Designing a minibinder for a coil containing protein from unclassified Caudoviricetes

The surface this binder covers is formed by the target's N-terminal strand, a helix beside it and the adjoining loops. The target is a coil containing protein from an unclassified member of the Caudoviricetes, and the sequence shown may be just one domain of it. Nothing here comes from a binding experiment: every structure and outcome is computed.

Target sequence: MSNITIKEEFLAGTSFKAAITEARDLSRRMSVAYVEFQFNGVTCNIGQDADLFLAEEDYRDGATRITYA

Starting binder sequence: DNSNLPTVNLEVTLIAPAKEVEKLLKGLEKAGKKGFKKALKELLKFLKKIDPEAARYIKKFVEINKGRKFKLVVIPIENGKKYTITAIIRPERN

This is the structural model for those sequences.
């Protein structure tokens, strides 16, 4: 049994919306449960069917971990 | 262009019998002087035996990033008759 993880690192200046959009697209292309990245100290795990509106809402609300699949 | 692309790593972690891991490590040692393609072949040969699904994900990752140069890192941690293996595949920026 393997554990498969895809991690992204975004360039400085990338918006949160752009980051979660790209992460969802990558999770779909790879057919993985989620893509992991750090954004301004927030740990994000974004999957193929992530509700990006809710993810943005959590980010605005100061969440330290955001996970949607 | 490439300066705007995020850095993406595929990491595969698994536990495998020491005998199979030792074969892999020997193969990787020889292949590492010959480039990523040969190293990937050794890793895929090992994974076809141990975890064919992991092999498919690696092939898919390499395909969606074709045209990029790749680096393969394999980190073995021995624990008795087994190893925990972490394989990291990283497309490099041009």
């Amino acid at each position: 049994m393997s554990n498969i993880t895809i991690k992204e690192e975004f360039l400085a200046g990338t918006s949160f919306k752009a980051a979660i959009t790209e992460a969802r697209d990558l999770s779909r292309r790879m057919s993985v449960a989620y893509v992991e990245f750090q954004f301004n100290g927030v740990t994000c795990n974004i999957g193929q069917d992530a509700d990006l509106f809710l993810a943005e809402e959590d980010y605005r609300d100061g969440a330290t971990r955001i996970t949607y699949a | 262009d490439n300066s705007n692309l995020p850095t993406v790593n595929l990491e595969v972690t698994l536990i495998a019998p020491a005998k199979e891991v030792e074969k892999l490590l020997k193969g990787l040692e020889k292949a590492g002087k010959k480039g990523f393609k040969k190293a990937l072949k050794e890793l895929l040969k090992f994974l076809k035996k141990i975890d064919p699904e992991a092999a498919r994900y690696i092939k898919k990752f390499v395909e969606i990033n074709k045209g990029r140069k790749f680096k393969l890192v394999v980190i073995p941690i021995e624990n008795g008759k087994k190893y925990t293996i972490t394989a990291i595949i990283r497309p490099e920026r041009n």

The 94-residue binder pairs its first strand with the target's strand and lays its third helix against the target's helix. Each mutant carries one edit to the binder and is compared with the parent sequence, meaning the best design so far.

Problem: What does R93Q do in the binder's C-terminal loop?

Solution: Predicted binding stays about the same. Neither arginine nor glutamine keeps a lasting contact with the target, so the charge seems to matter little in this design. The edit is not kept.

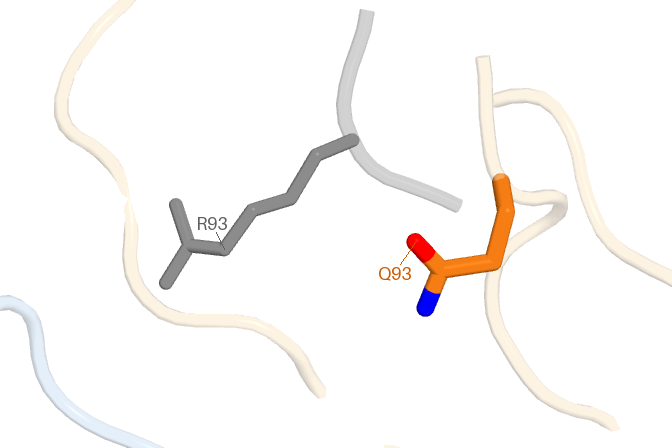
R93Q, with the old binder laid onto the new pose and no target residue near enough to draw; close-ups show old side chains in gray, new ones in orange and target residues in blue. These views use one predicted model apiece and draw its polar contacts as dashes; the text goes by what most predictions agree on, which may be fewer bonds.

Problem: How does L10Q, in the binder's first strand, fare?

Solution: The modelled interface deteriorates. Leu10 rests against the target's Ile6, whereas the mutant cannot be placed reliably on the target. A polar amide is probably a poor partner for that hydrocarbon side chain, and leucine stays.

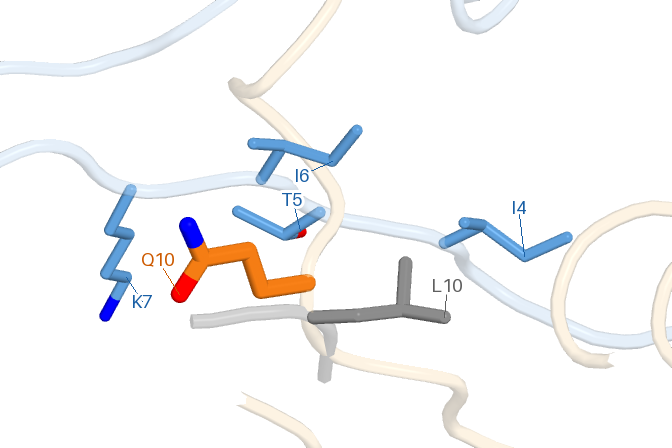
L10Q laid onto the earlier design's pose, with target Ile4, Thr5, Ile6 and Lys7.

Problem: What follows from Y57F in the binder's third helix?

Solution: This mutant is a poorer predicted binder and is set aside. Tyr57 lies against the target's Ile4, Met30 and Val32 and hydrogen bonds to the backbone of its Ser31. Phenylalanine keeps the ring but lacks the hydroxyl, and the binding arrangement becomes uncertain, suggesting that the hydrogen bond helps anchor the helix.

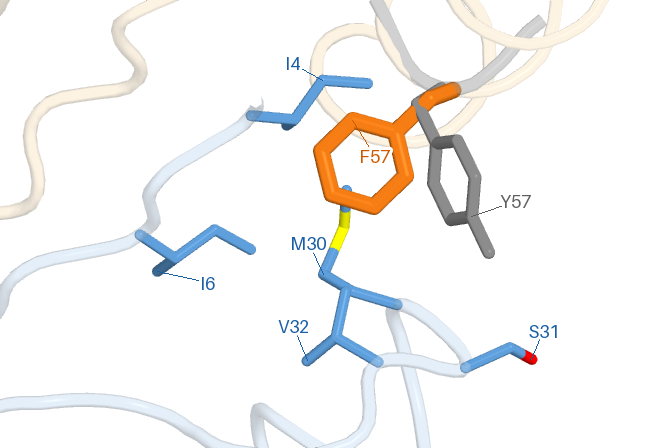
Y57F with target Ile4, Ile6, Met30, Ser31 and Val32.

Problem: What is the effect of V8L in the first strand?

Solution: The modelled interaction gets weaker. Val8 touches the target's Glu8 and Leu26, while leucine yields no dependable model of the complex. The longer side chain may crowd the space between the target's strand and helix. Valine is retained.

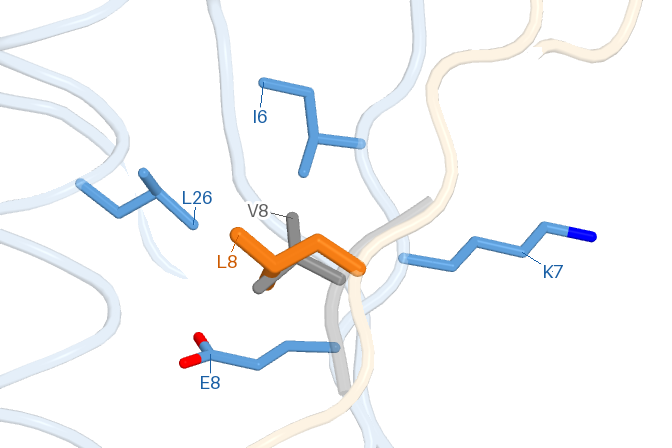
V8L with target Ile6, Lys7, Glu8 and Leu26.

Problem: What happens with T13F, farther along that strand?

Solution: The modelled interface is about as good as before. Phenylalanine preserves Thr13's backbone hydrogen bond to the target's Asn3, a bond that needs no particular side chain. The binder's Val12 loses its contact with target Ile4, at no evident cost. The parent sequence stands.

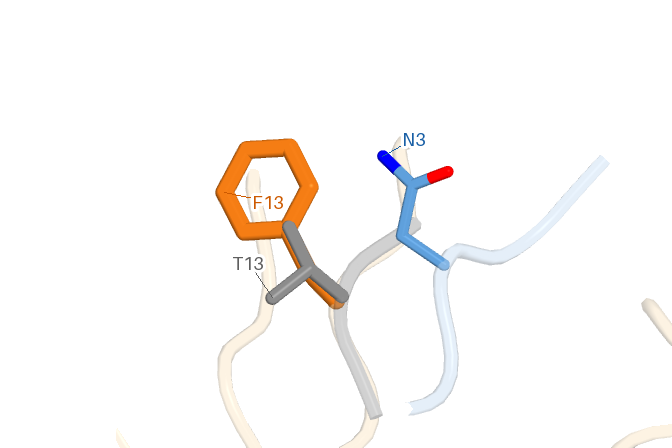
T13F with target Asn3.

Problem: How does the third helix respond to F61I?

Solution: The edit is predicted to impair binding and is dropped. Phe61 presses against the target's Met30, and with isoleucine the model settles on no clear placement. Aromatic rings pair well with methionine, and a smaller, branched side chain may not cover it as well.

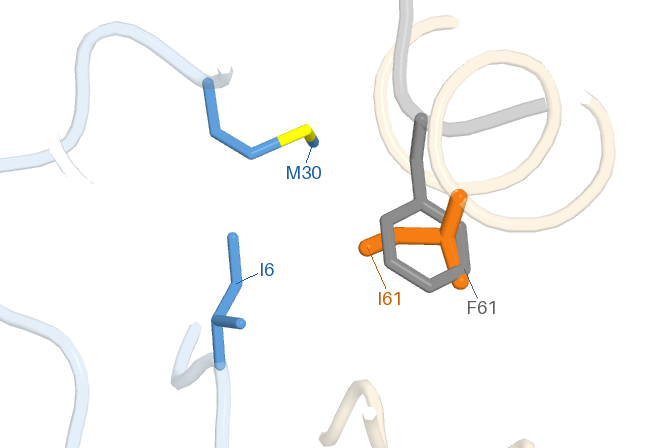
F61I with target Ile6 and Met30.

Problem: What does A54Y do, earlier in the same helix?

Solution: It makes a poorer predicted binder. Ala54 only grazes the target's Ser2 and Ile4, and tyrosine leaves the structure of the complex in doubt. There may be too little room for a ring, so alanine remains.

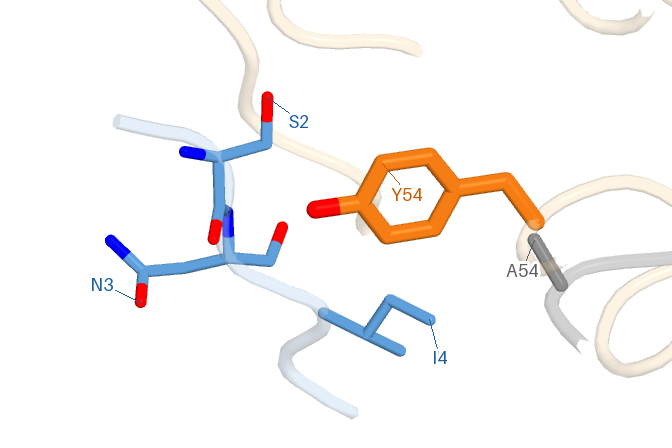
A54Y with target Ser2, Asn3 and Ile4.

Problem: And A54T at that position?

Solution: The modelled interface deteriorates here too, and the edit is discarded. Alanine's light touch on target Ser2 and Ile4 again gives way to an uncertain placement. Together, the two mutants suggest a tight space, and threonine also suits a helix less well than alanine does.

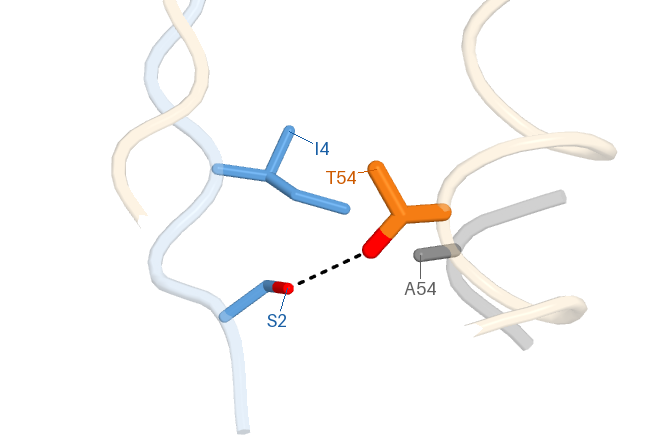
A54T with target Ser2 and Ile4.

Problem: What comes of F61Q in the third helix?

Solution: The modelled interaction gets weaker, so phenylalanine stays. With a polar amide replacing the ring that meets target Met30, no trustworthy arrangement emerges. As with isoleucine, the loss of a broad nonpolar face is a plausible cause.

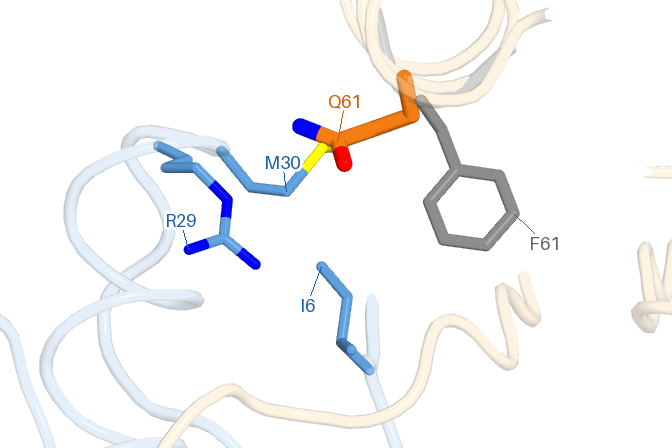
F61Q laid onto the earlier design's pose, with target Ile6, Arg29 and Met30.

Problem: What about I15T, late in the first strand?

Solution: Predicted binding is essentially unchanged. Isoleucine and threonine both merely brush the target's Met1, so polarity seems to count for little at this edge of the interface. The edit is not carried forward.

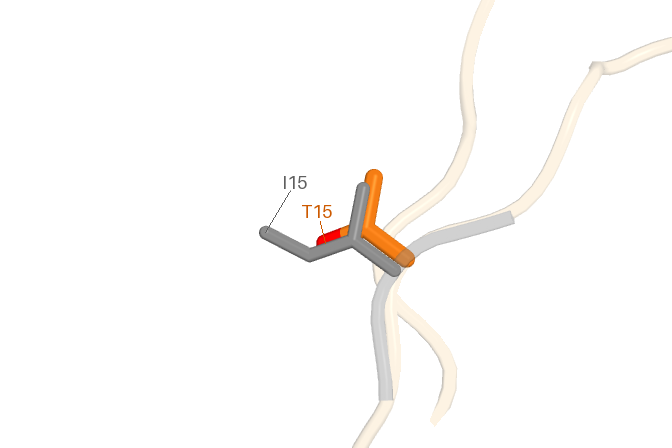
I15T, with no target residue near enough to draw.

Problem: How does P6M, in the loop before that strand, fare?

Solution: It is predicted to impair binding. Pro6 sits against the target's Phe10, but the methionine mutant has no well-defined position on the target. Proline's compact ring may both fit the aromatic surface and steady the loop, and it is retained.

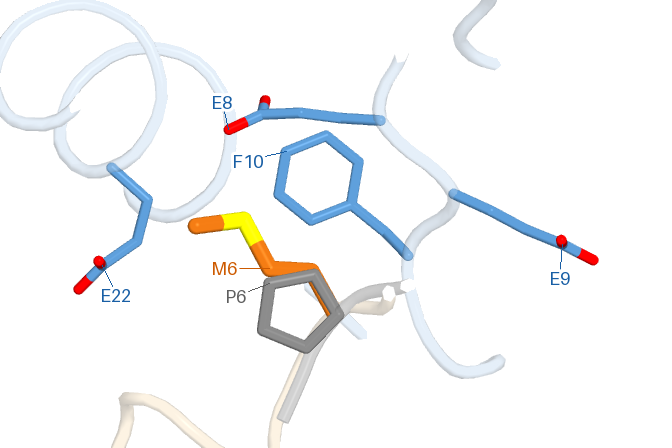
P6M with target Glu8, Glu9, Phe10 and Glu22.

Problem: What does F61L do in the third helix?

Solution: The result is a poorer predicted binder, which is not kept. Leucine is hydrophobic and comfortable in helices, yet the complex becomes uncertain once more. Taken with isoleucine and glutamine, this suggests that the contact with target Met30 depends on the ring's size or flat shape, beyond hydrophobicity alone.

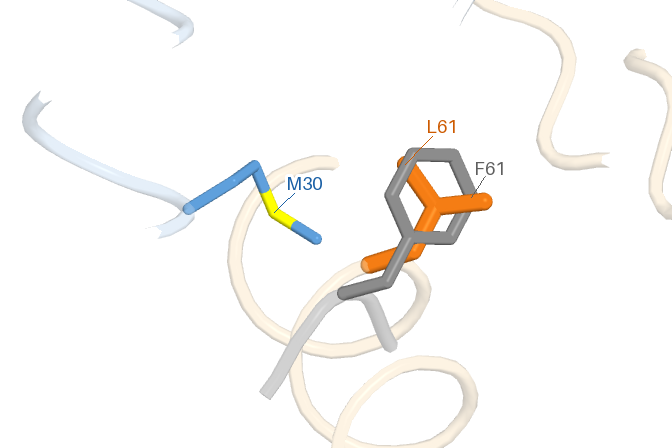
F61L with target Met30.

Problem: What is the effect of S3L, near the binder's N terminus?

Solution: The modelled interaction holds about level. Ser3 skims the target's Leu11, and leucine finds no consistent partner. This loop may be too mobile to exploit a hydrophobic side chain. The parent sequence is unchanged.

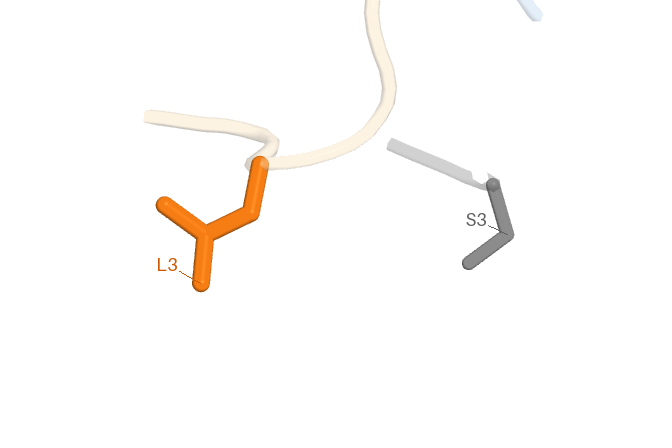
S3L, with the old binder laid onto the new pose and no target residue near enough to draw.

Problem: What happens with E11A in the first strand?

Solution: The mutant is a comparable predicted binder and is not adopted. Glu11 lies along the target's Lys7 and forms a salt bridge with it. Alanine gives up both contacts but keeps the backbone hydrogen bond to target Thr5, so the charge pair appears dispensable, as solvent-exposed ones often are.

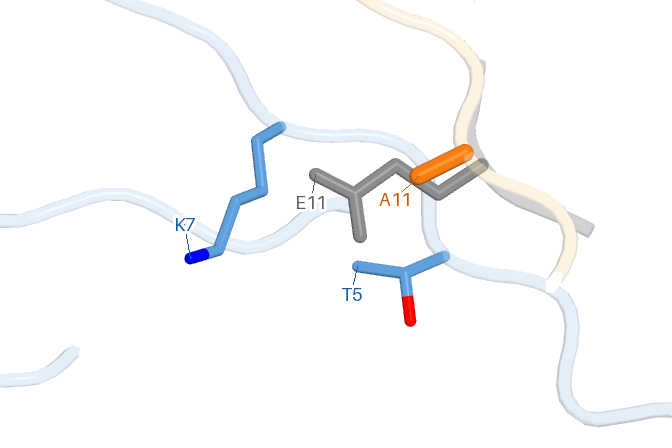
E11A with target Thr5 and Lys7.

Problem: What does the neighboring edit, V12G, do?

Solution: The modelled interface deteriorates, and valine stays. Val12 nestles against the target's Ile4, whereas glycine gives no convincing complex. Since T13F loses that contact without harm, glycine's flexibility, which can loosen a strand, may matter as much as the missing side chain.

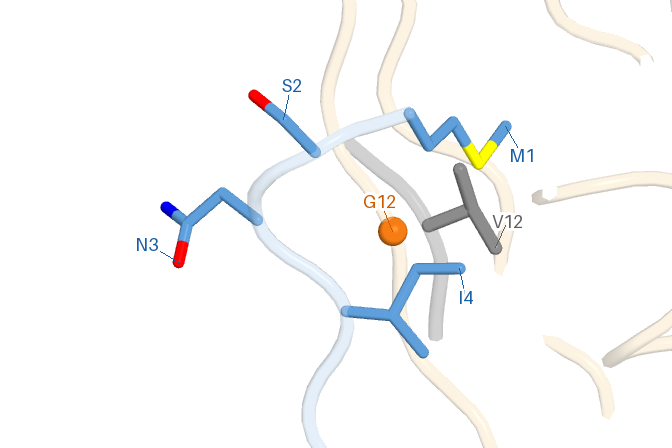
V12G with target Met1, Ser2, Asn3 and Ile4.

Problem: How does N9T, also in the first strand, fare?

Solution: The modelled interaction gets much stronger, and this mutant becomes the parent sequence. Threonine makes the same backbone hydrogen bond to the target's Lys7 as asparagine, while the binder's Ile64 gains a contact with target Arg29. These contacts hardly explain so large a gain. Threonine favors strands far more than asparagine does, so it may hold the binder's edge in shape for pairing.

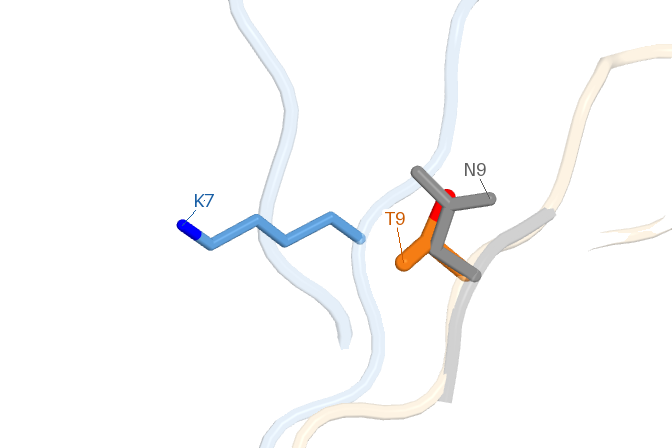
N9T with target Lys7.

Problem: What follows from N65Y in the third helix?

Solution: The modelled interface improves, and the edit joins N9T in the parent sequence. Asn65 has no persistent target contact, whereas tyrosine just reaches the target's Leu26. The ring may extend the nonpolar cover over the target's helix, though so light a touch is at best a partial explanation.

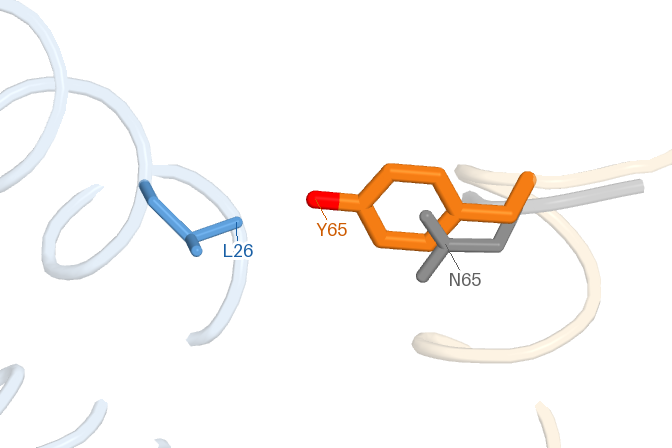
N65Y with target Leu26.

Problem: What does K60V do in the same helix?

Solution: Predicted binding hardly moves, so lysine is retained. The starting design has hydrogen bonds from Lys60 to the target's Arg29 backbone and Ser31, but in the current parent sequence it only leans on target Met30. Valine does likewise, suggesting that a hydrocarbon surface is enough.

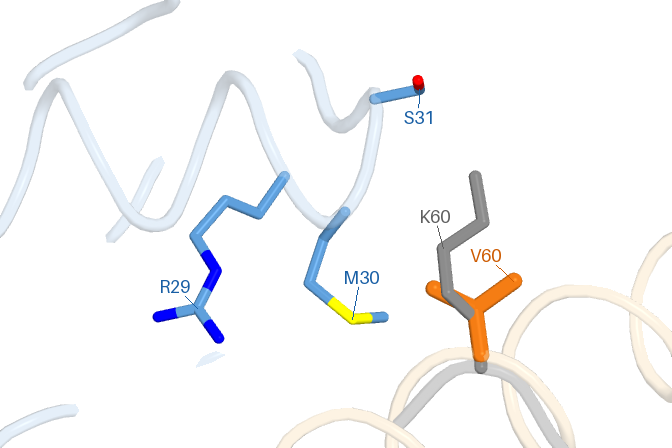
K60V with target Arg29, Met30 and Ser31.

Problem: What is the effect of V8A in the first strand?

Solution: This mutant is a better predicted binder, and the edit is kept. Alanine preserves valine's contact with the target's Glu8. Elsewhere, the binder's Thr7 now rests against target Glu9, its Ile64 reaches target Leu26, and its Arg93 forms a salt bridge with target Glu9. A smaller side chain may let the proteins settle closer, which fits leucine's poorer showing in the starting design.

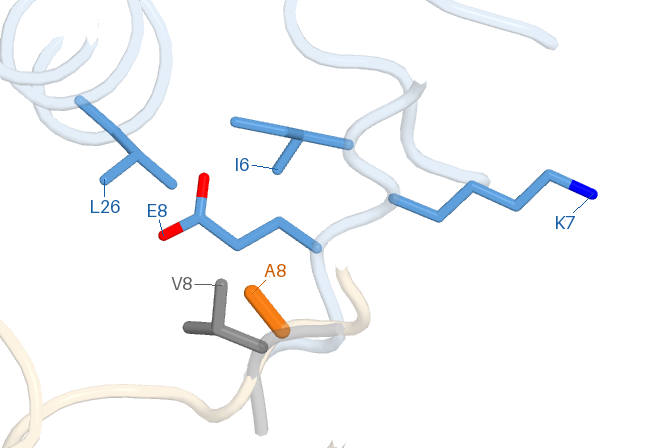
V8A with target Ile6, Lys7, Glu8 and Leu26.

The best design overall combines N9T, N65Y and V8A. It is a far better predicted binder than the starting design, and its interface is modelled with confidence.

Final binder sequence: DNSNLPTATLEVTLIAPAKEVEKLLKGLEKAGKKGFKKALKELLKFLKKIDPEAARYIKKFVEIYKGRKFKLVVIPIENGKKYTITAIIRPERN

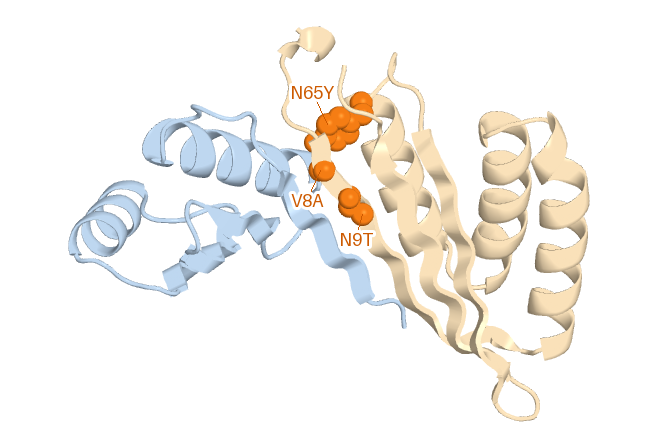
The whole final complex, with the target in pale blue, the binder in pale orange and the side chains that differ from the start as orange spheres.

Against this target, the predictions favor a well-formed strand whose positions 7, 9, 11 and 13 make backbone hydrogen bonds to the target's Glu9, Lys7, Thr5 and Asn3. Binder position 9 does best with strand-loving threonine, and position 8 with small alanine. Hydrophobic Leu10 and Val12 meet target Ile6 and Ile4, while Pro6 caps target Phe10. In the final model, the binder's Asp51 also hydrogen bonds to target Ser2, and its Arg90 and Arg93 pair with target Glu9, though no mutant shows these contacts to be necessary.

In the binder's third helix, the predictions favor aromatic rings around the target's Met30: Tyr57, with its hydroxyl for the backbone of target Ser31, and Phe61. The binder's Ile64 extends this patch, Tyr65 is preferred to asparagine, and Ala54 is best left small. Binder positions 3, 11, 13, 15 and 60 tolerate the edits tried. The changes to avoid, by these predictions, are added bulk at 8 or 54, a polar side chain at 10, glycine at 12, methionine at 6, and loss of the hydroxyl at 57 or the ring at 61.